The target was a bacterial DUF1918 domain-containing protein.

Target sequence: MAKYNYNDTVYVRDDSGNVDDRGRKAWIVGIFESRPGPYFDKFAEGVVYSVEFEDGSSNEIHESDLDLVEKASPATSDPGL

Starting minibinder sequence: GSDEEVERIIRRFEQLLQFKLIILMEAKEKGNEEAMRYIESEFHKYVESIEKRLREKNAPEWILERFRRIVEDAEDEFEELFFED

Modelled complex:
Amino acid sequence: MAKYNYNDTVYVRDDSGNVDDRGRKAWIVGIFESRPGPYFDKFAEGVVYSVEFEDGSSNEIHESDLDLVEKASPATSDPGL
Amino acid sequence: GSDEEVERIIRRFEQLLQFKLIILMEAKEKGNEEAMRYIESEFHKYVESIEKRLREKNAPEWILERFRRIVEDAEDEFEELFFED
């Protein structure tokens, strides 16, 4: 179950293996609870997110490398719990 | 100003849609219908989230119209991949 939803603001952890992204704020712009293709084989088990940084660049970052800054208002989020 | 911000949102939306199309193509090549349907579902959620951001930023109508065109083009590309030529 994904921790974050679209438009949530997150922060790349200072201990992330994503060295260049550490300490950056970003928004959730993609959620991958399952691995749709081989691009995602490089990530550990768990949810991977596409995030957009303030400068407009993006990356795919594992859930364990992110912390929540601010939840977005619900629009279509229904996690089914 | 604010028009510049919403233009950046649109430009990045286009770029990320291309990434999602690449991922869909990879799922199709592997015959993974479950992944394809998951990606399609996430596409619609993503579109909805960007529309929300644009409206919250009071995007002008010409930006919203451009957004709709991008969505329509992406839907056509997704449909092409789903229904095999």
């Amino acid at each position: 179950m994904a921790k974050y939803n679209y438009n949530d603001t997150v922060y790349v952890r200072d201990d992330s293996g994503n060295v260049d992204d550490r300490g950056r704020k970003a928004w959730i712009v993609g959620i991958f609870e399952s691995r749709p293709g081989p691009y995602f084989d490089k990530f550990a088990e768990g949810v991977v997110y596409s995030v957009e940084f303030e400068d407009g660049s993006s990356n795919e970052i594992h859930e364990s490398d992110l912390d929540l800054v601010e939840k977005a208002s619900p629009a279509t989020s229904d996690p089914g719990l | 100003g604010s028009d510049e911000e919403v233009e950046r949102i649109i430009r990045r939306f286009e770029q990320l849609l291309q990434f999602k199309l690449i991922i869909l193509m990879e799922a199709k090549e592997k015959g993974n219908e479950e992944a394809m349907r998951y990606i399609e579902s996430e596409f619609h959620k993503y579109v909805e989230s960007i529309e929300k951001r644009l409206r919250e930023k009071n995007a002008p109508e010409w930006i919203l119209e451009r957004f709709r065109r991008i969505v329509e083009d992406a839907e056509d590309e997704f449909e092409e991949l789903f229904f095999e030529d």

All the structures and binding outcomes below were predicted from models, and none was measured.

In the first trial, Y46V, in the binder's second helix, seemed to leave predicted complex formation unaffected. It traded a large aromatic side chain for a small branched one. Neither version settled into a reliable position on the target, so no contacts could be compared, and the starting design remained the running best.

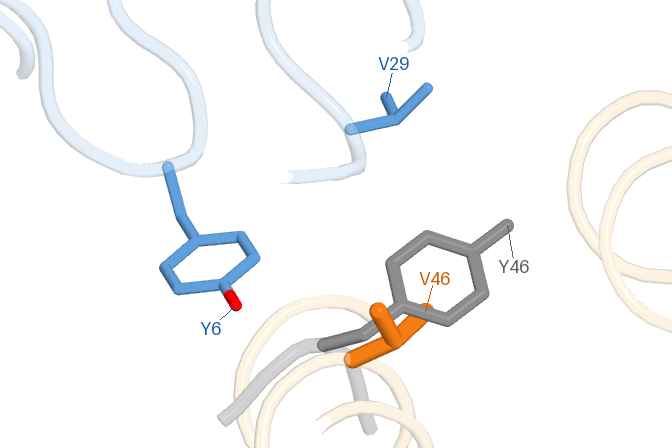
Y46V near target Y6 and V29, with the old side chain gray, the new one orange and the target's residues blue. Dashes in these pictures mark polar contacts in a single prediction; the discussion ignores those that don't recur across predictions.

In trial 2, L16K/I23F/E42F made the binder a poorer predicted partner than the running best. The first helix received a positive charge and an aromatic ring, while the second exchanged an acid for another ring. The binding arrangement stayed uncertain, and the loss could not be assigned to any one mutation.

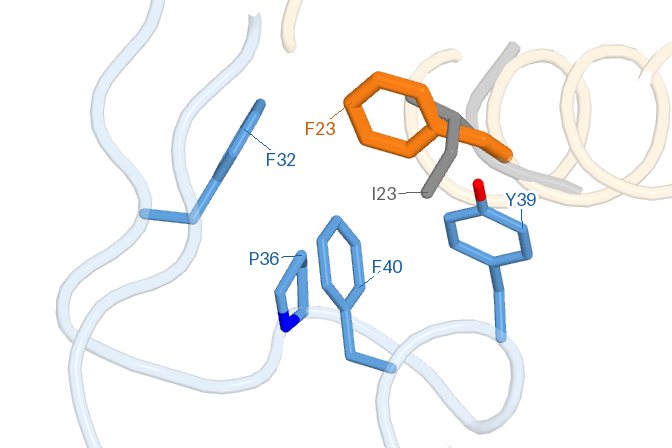
I23F near target F32, P36, Y39 and F40, with the old binder overlaid on the new pose.

Under L16F alone, in trial 3, predicted binding was impaired. Enlarging this first-helix residue while keeping it hydrophobic did not produce a dependable complex, so no contacts were available to explain the decline.

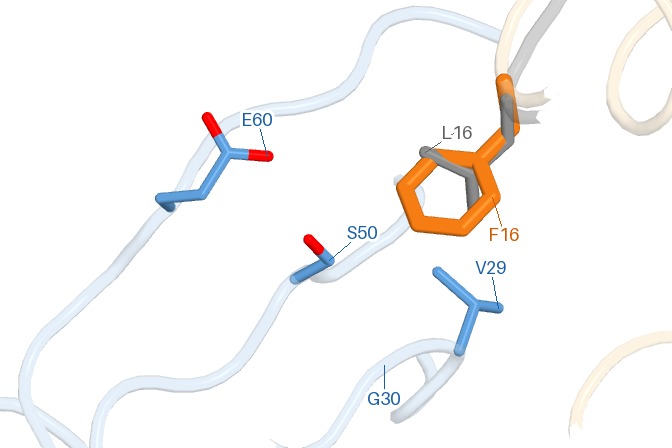
L16F near target V29, G30, S50 and E60.

In trial 4, F19Y/K45Y seemed to disfavor complex formation in the model. One mutation added a hydroxyl to a ring in the first helix, and the other replaced a charge with a ring in the second. The binder's placement was again too uncertain to show why.

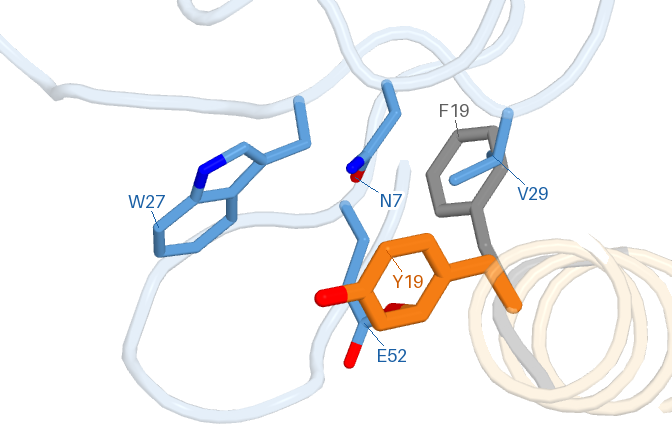
F19Y near target N7, W27, V29 and E52, with the old binder overlaid on the new pose.

In trial 5, E42V made the binder a weaker predicted partner. A short hydrophobic side chain replaced the glutamate in the second helix, with no trustworthy interface before or after. The starting design was still the running best.

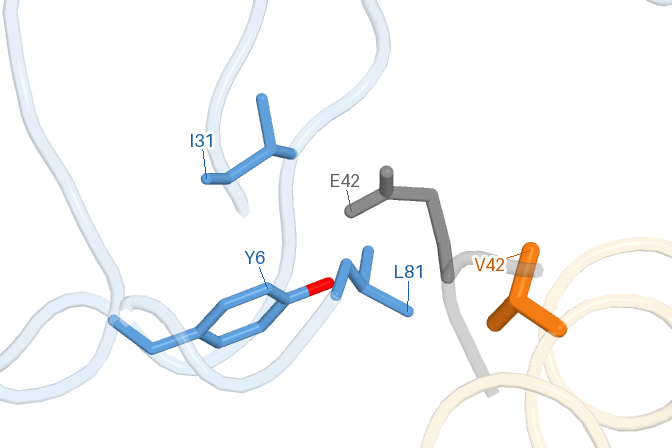
E42V near target Y6, I31 and L81.

Under L16R, in trial 6, predicted binding improved, and the binder took up a well-defined position. The arginine lay against target V29, hydrogen-bonded to target S58 and formed a salt bridge with target E60. Neither leucine nor phenylalanine could supply those polar interactions, which probably explained the gain. Lysine could have, but in trial 2 it had arrived with two other mutations. L16R was carried forward.

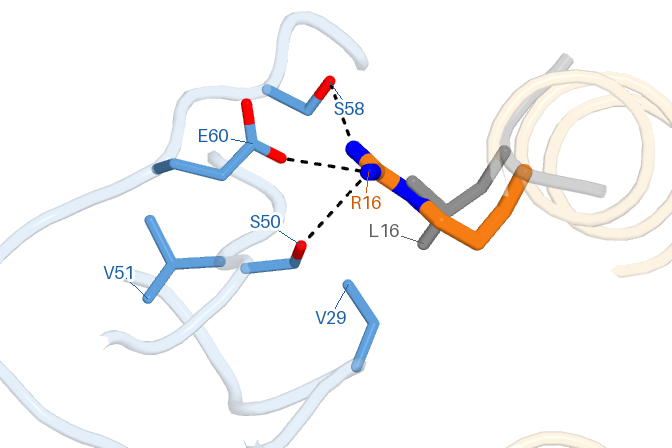
L16R with target V29, S50, S58 and E60.

In trial 7, R12N/H44Y/S49A seemed to favor the modelled complex relative to the running best. In the first helix, R12 had formed a salt bridge with target E52 and a hydrogen bond to the target D55 backbone. The shorter N12 gave these up, stayed against target G56 and bonded to target S58. In the second helix, position 44 made no lasting contact in either form, and A49 only grazed target Y6 and N7, which S49 had engaged more closely. Binder I23 and E42 also lost contacts, so the interface did not readily explain the gain. All three mutations were kept.

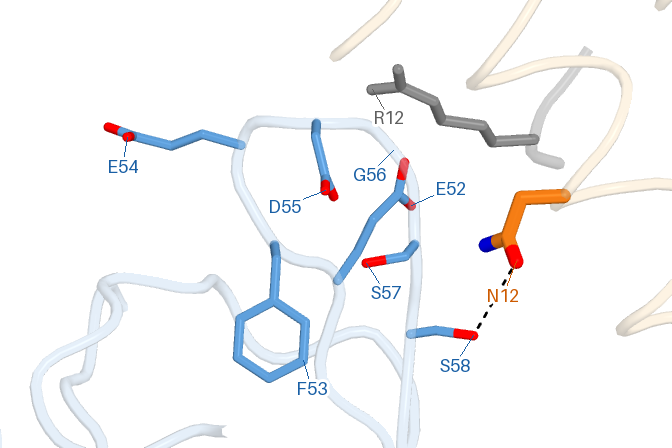
R12N with target E52, D55, G56 and S58.

In trial 8, K45A made the binder a better predicted partner and was retained. Both lysine and alanine rested against target Y6, so this second-helix contact did not need a long side chain. Binder A49 now met Y6 too, while binder N12 and R16 gained hydrogen bonds to target E52 and S58, respectively. Removing bulk or charge may have let the helix sit closer, a reading compatible with the poor result of the pair containing K45Y.

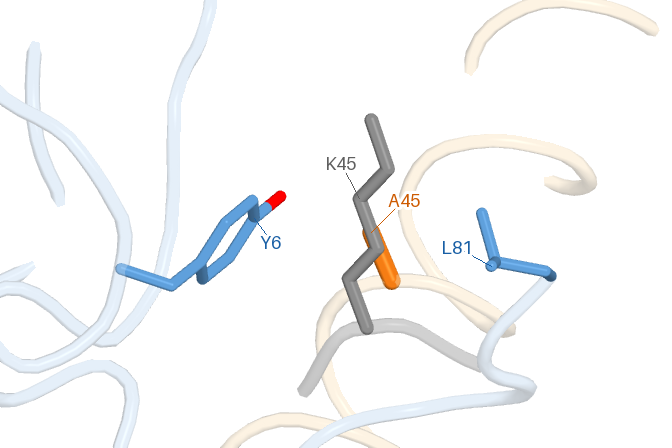
K45A with target Y6 and L81.

Under Y38S, in trial 9, predicted binding was severely impaired. From the second helix, the tyrosine had hydrogen-bonded to the backbone of target I31 and E33 and lain against target F32 and S34. Serine kept a hydroxyl but lacked the reach, and merely brushed S34. A new contact between binder I39 and target P36 did not compensate. The position appeared to need a larger side chain, and tyrosine stayed.

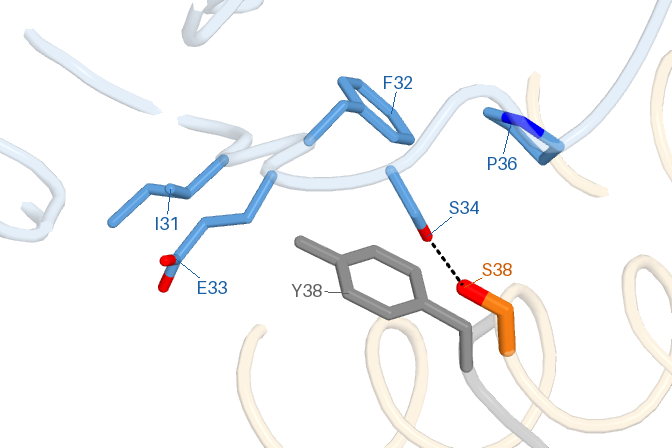
Y38S with target I31, F32, E33 and S34.

In trial 10, L54Y seemed to favor the modelled complex strongly. Leucine had made no persistent target contact from this part of the second helix, whereas tyrosine hydrogen-bonded to target E52. Binder I50 gained contact with target V29, and binder N12 exchanged its bond to E52 for contacts with target G56 and S57, while binder R16 and E42 lost hydrogen bonds. A donor long enough to reach the E52 carboxylate plausibly anchored this adjustment. The design became the running best.

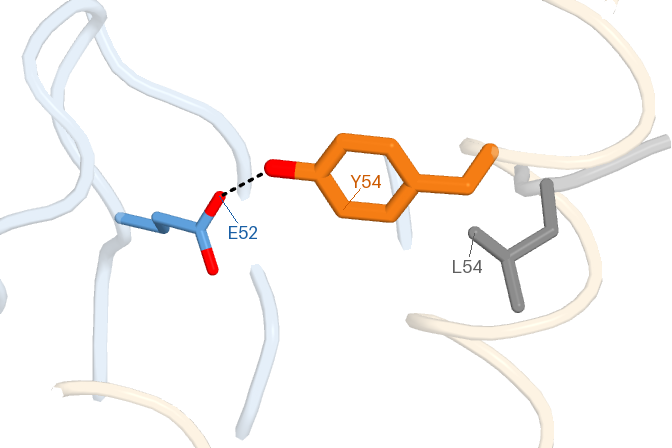
L54Y with target E52.

In trial 11, N12H/A35M/R53K made the binder a much poorer predicted partner. H12 stayed against target G56 and S57 but lost asparagine's hydrogen bonds to the G56 backbone and target S58. In the second helix, M35 touched target P36 just as alanine had. K53 remained against target N7 and W27, yet lacked arginine's hydrogen bond to N7 and salt bridge with target E52. The lost polar interactions were the likeliest cause, though their shares could not be separated. None of these mutations was kept.

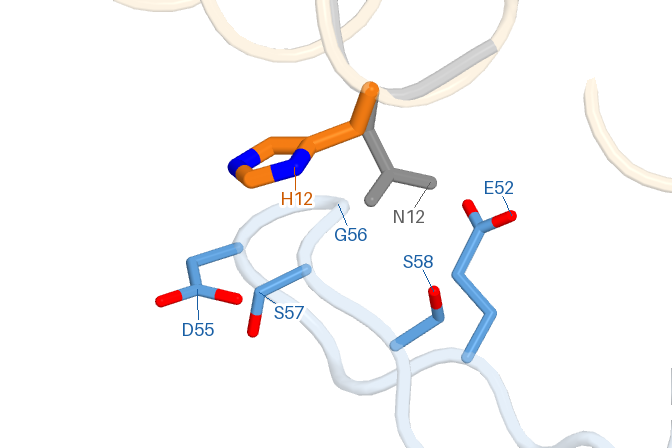
N12H with target G56, S57 and S58.

Under Y38I/F78L, in trial 12, predicted binding improved, and both mutations were carried forward. I38 gave up tyrosine's backbone hydrogen bonds and its contact with target F32, but still covered target S34 and P36. Position 78, in the third helix, stayed off the interface. The contacts did not account for the gain. Taken with Y38S, however, the result suggested that bulk beside this target loop mattered more than a hydroxyl.

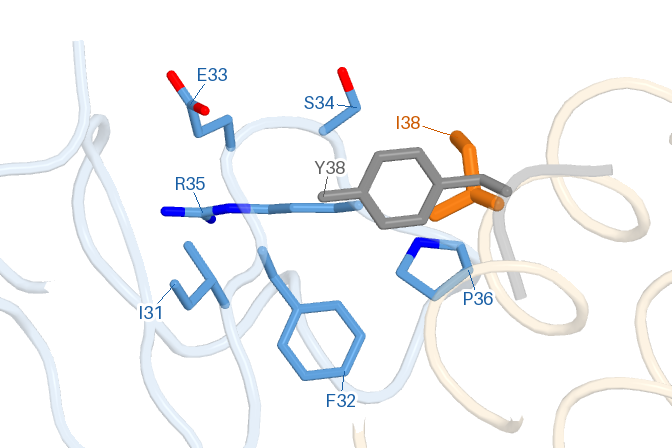
Y38I with target F32, S34 and P36.

In trial 13, E42V, now on a binder with a defined interface, seemed to disfavor the modelled complex sharply. Valine touched target F32 as glutamate had, but the binder shifted. Its I23, I38 and A49 lost contact with target P36, S34 and Y6, respectively. As in trial 5, a hydrophobic replacement fared worse and was dropped. The acid may have helped orient the binder, although no salt bridge of its own explained this.

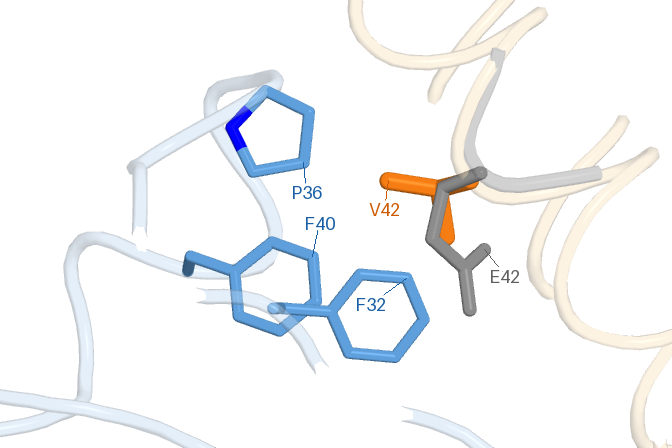
E42V with target F32, P36 and F40, the old binder overlaid on the new pose.

In trial 14, R16K/E42D made the binder a better predicted partner and became the running best. Both mutations shortened a side chain while conserving its charge. K16 kept the salt bridge with target E60 and hydrogen-bonded to target S58, where arginine had bonded to target S50. D42 stayed against target F32, and binder N12 moved its backbone hydrogen bond from target G56 to D55. The shorter pair may have fitted more comfortably, but neither mutation was tested alone.

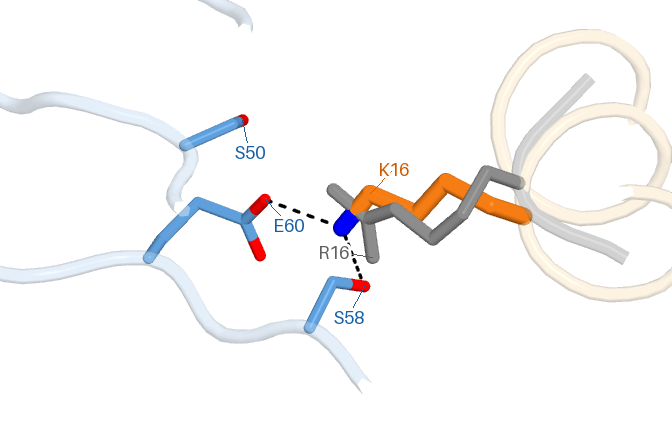
R16K with target S50, S58 and E60.

Under K16L/K20F/P60S, in trial 15, predicted binding was greatly impaired, and the binder no longer had a reliable placement. Leucine could not reproduce the bonds from K16 to target S58 and E60. Binder K20, in the first helix, had only skimmed target S50, and binder P60 lay in a loop without lasting target contact. Since the starting design had also been poorly placed with leucine at 16, that reversal was the leading suspect. The set was discarded.

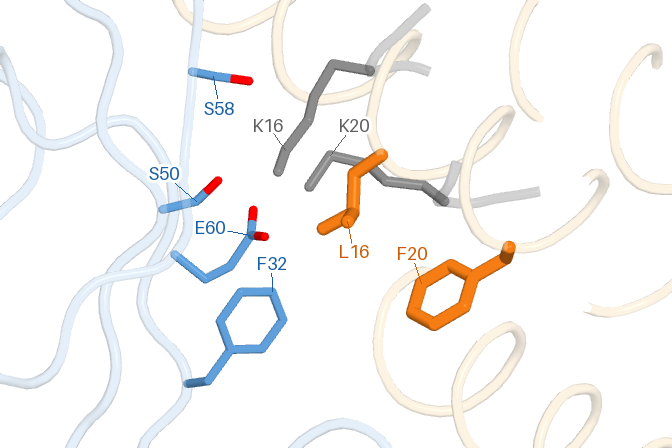
K16L and K20F near target F32, S50, S58 and E60.

In trial 16, F19V/A49L seemed to disfavor the modelled complex heavily, and it too was dropped. V19 lost the contact that phenylalanine's ring had made with target Y39. L49 still met target Y6 and V29, but its backbone no longer bonded to target N7. The binder shifted, loosening polar contacts from its N12 and K16 and separating its I50 from V29. Too little bulk at 19, too much at 49, or both could have been responsible.

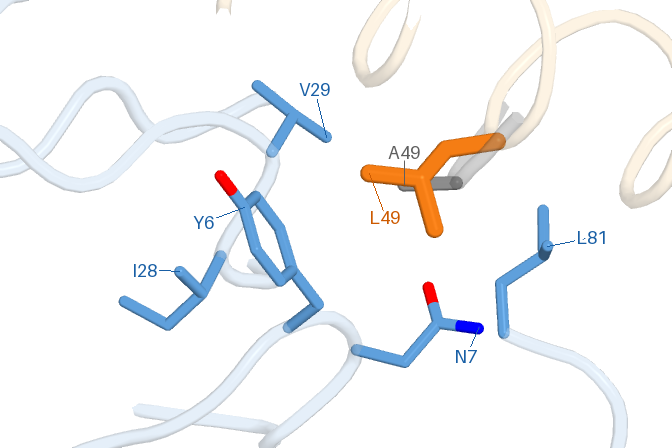
A49L with target Y6, N7 and V29.

In trial 17, K16Y/Y54R/E56D made the binder an about equivalent predicted partner. Y16 replaced the salt bridge with hydrogen bonds to target S50 and E60. R54 made the opposite exchange, forming a salt bridge with target E52, and also touched target L81. Position 56, in the second helix, stayed out of contact. Either acidic site thus appeared to accept a neutral or a charged donor, although a gain at one could have masked a loss at the other. The running best stood.

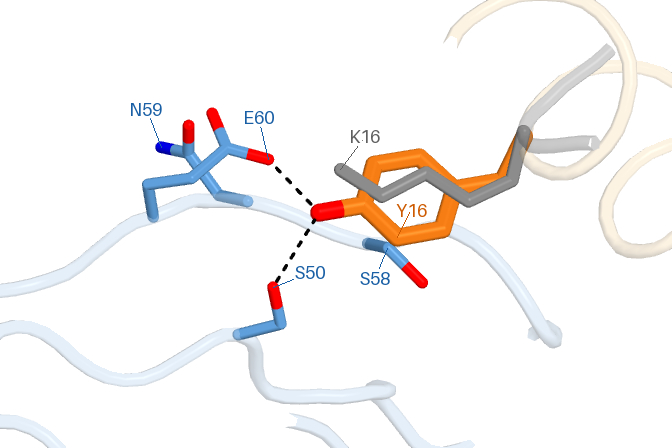
K16Y with target S50, S58 and E60.

Under R8Y/I39V, in trial 18, predicted binding was essentially preserved. Y8 lay against target D55, which arginine had only grazed, and V39 kept isoleucine's contact with target P36. Binder I23 and I38 regained contacts with target P36 and S34, but binder N12 lost its bond to the D55 backbone. These changes may have offset one another, and the pair was not adopted.

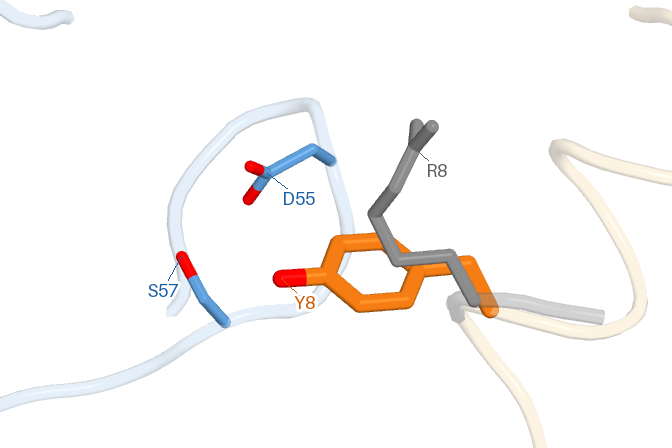
R8Y with target D55 and S57.

The best design overall was that of trial 14, carrying R12N/L16K/Y38I/E42D/H44Y/K45A/S49A/L54Y/F78L. It had a confidently modelled interface and was predicted to bind far better than the start.

Final sequence: GSDEEVERIIRNFEQKLQFKLIILMEAKEKGNEEAMRIIESDFYAYVEAIEKRYREKNAPEWILERFRRIVEDAEDELEELFFED

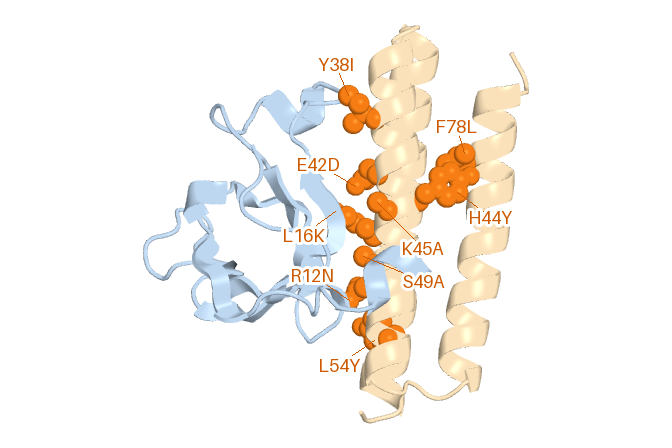
The final complex, with the target pale blue, the binder pale orange and the side chains that differ from the start as orange spheres.

The predictions favored a binder that offered long hydrogen-bond donors to the target's acidic strand residues. At binder position 16, lysine or arginine served target E60 and S58, and tyrosine was tolerated alongside other mutations. Target E52 was met by binder R53 and by a donor at 54, where tyrosine gave the largest gain from a single mutation. Binder N12 supplied a compact polar contact along target D55 to S57.

Elsewhere, the favored designs matched side-chain size to the surface. Alanines at binder 45 and 49 sat against target Y6, binder Y46 and I50 covered target V29, and binder F19 met target Y39. Binder A35, I38 and I39 gathered around target P36, with an acid at binder 42 beside target F32. The predictions argued against purely hydrophobic residues at 16 or 42 and against shrinking 38 to serine. Less certainly, because these mutations came in groups, they also discouraged histidine at 12, valine at 19, leucine at 49 and lysine at 53.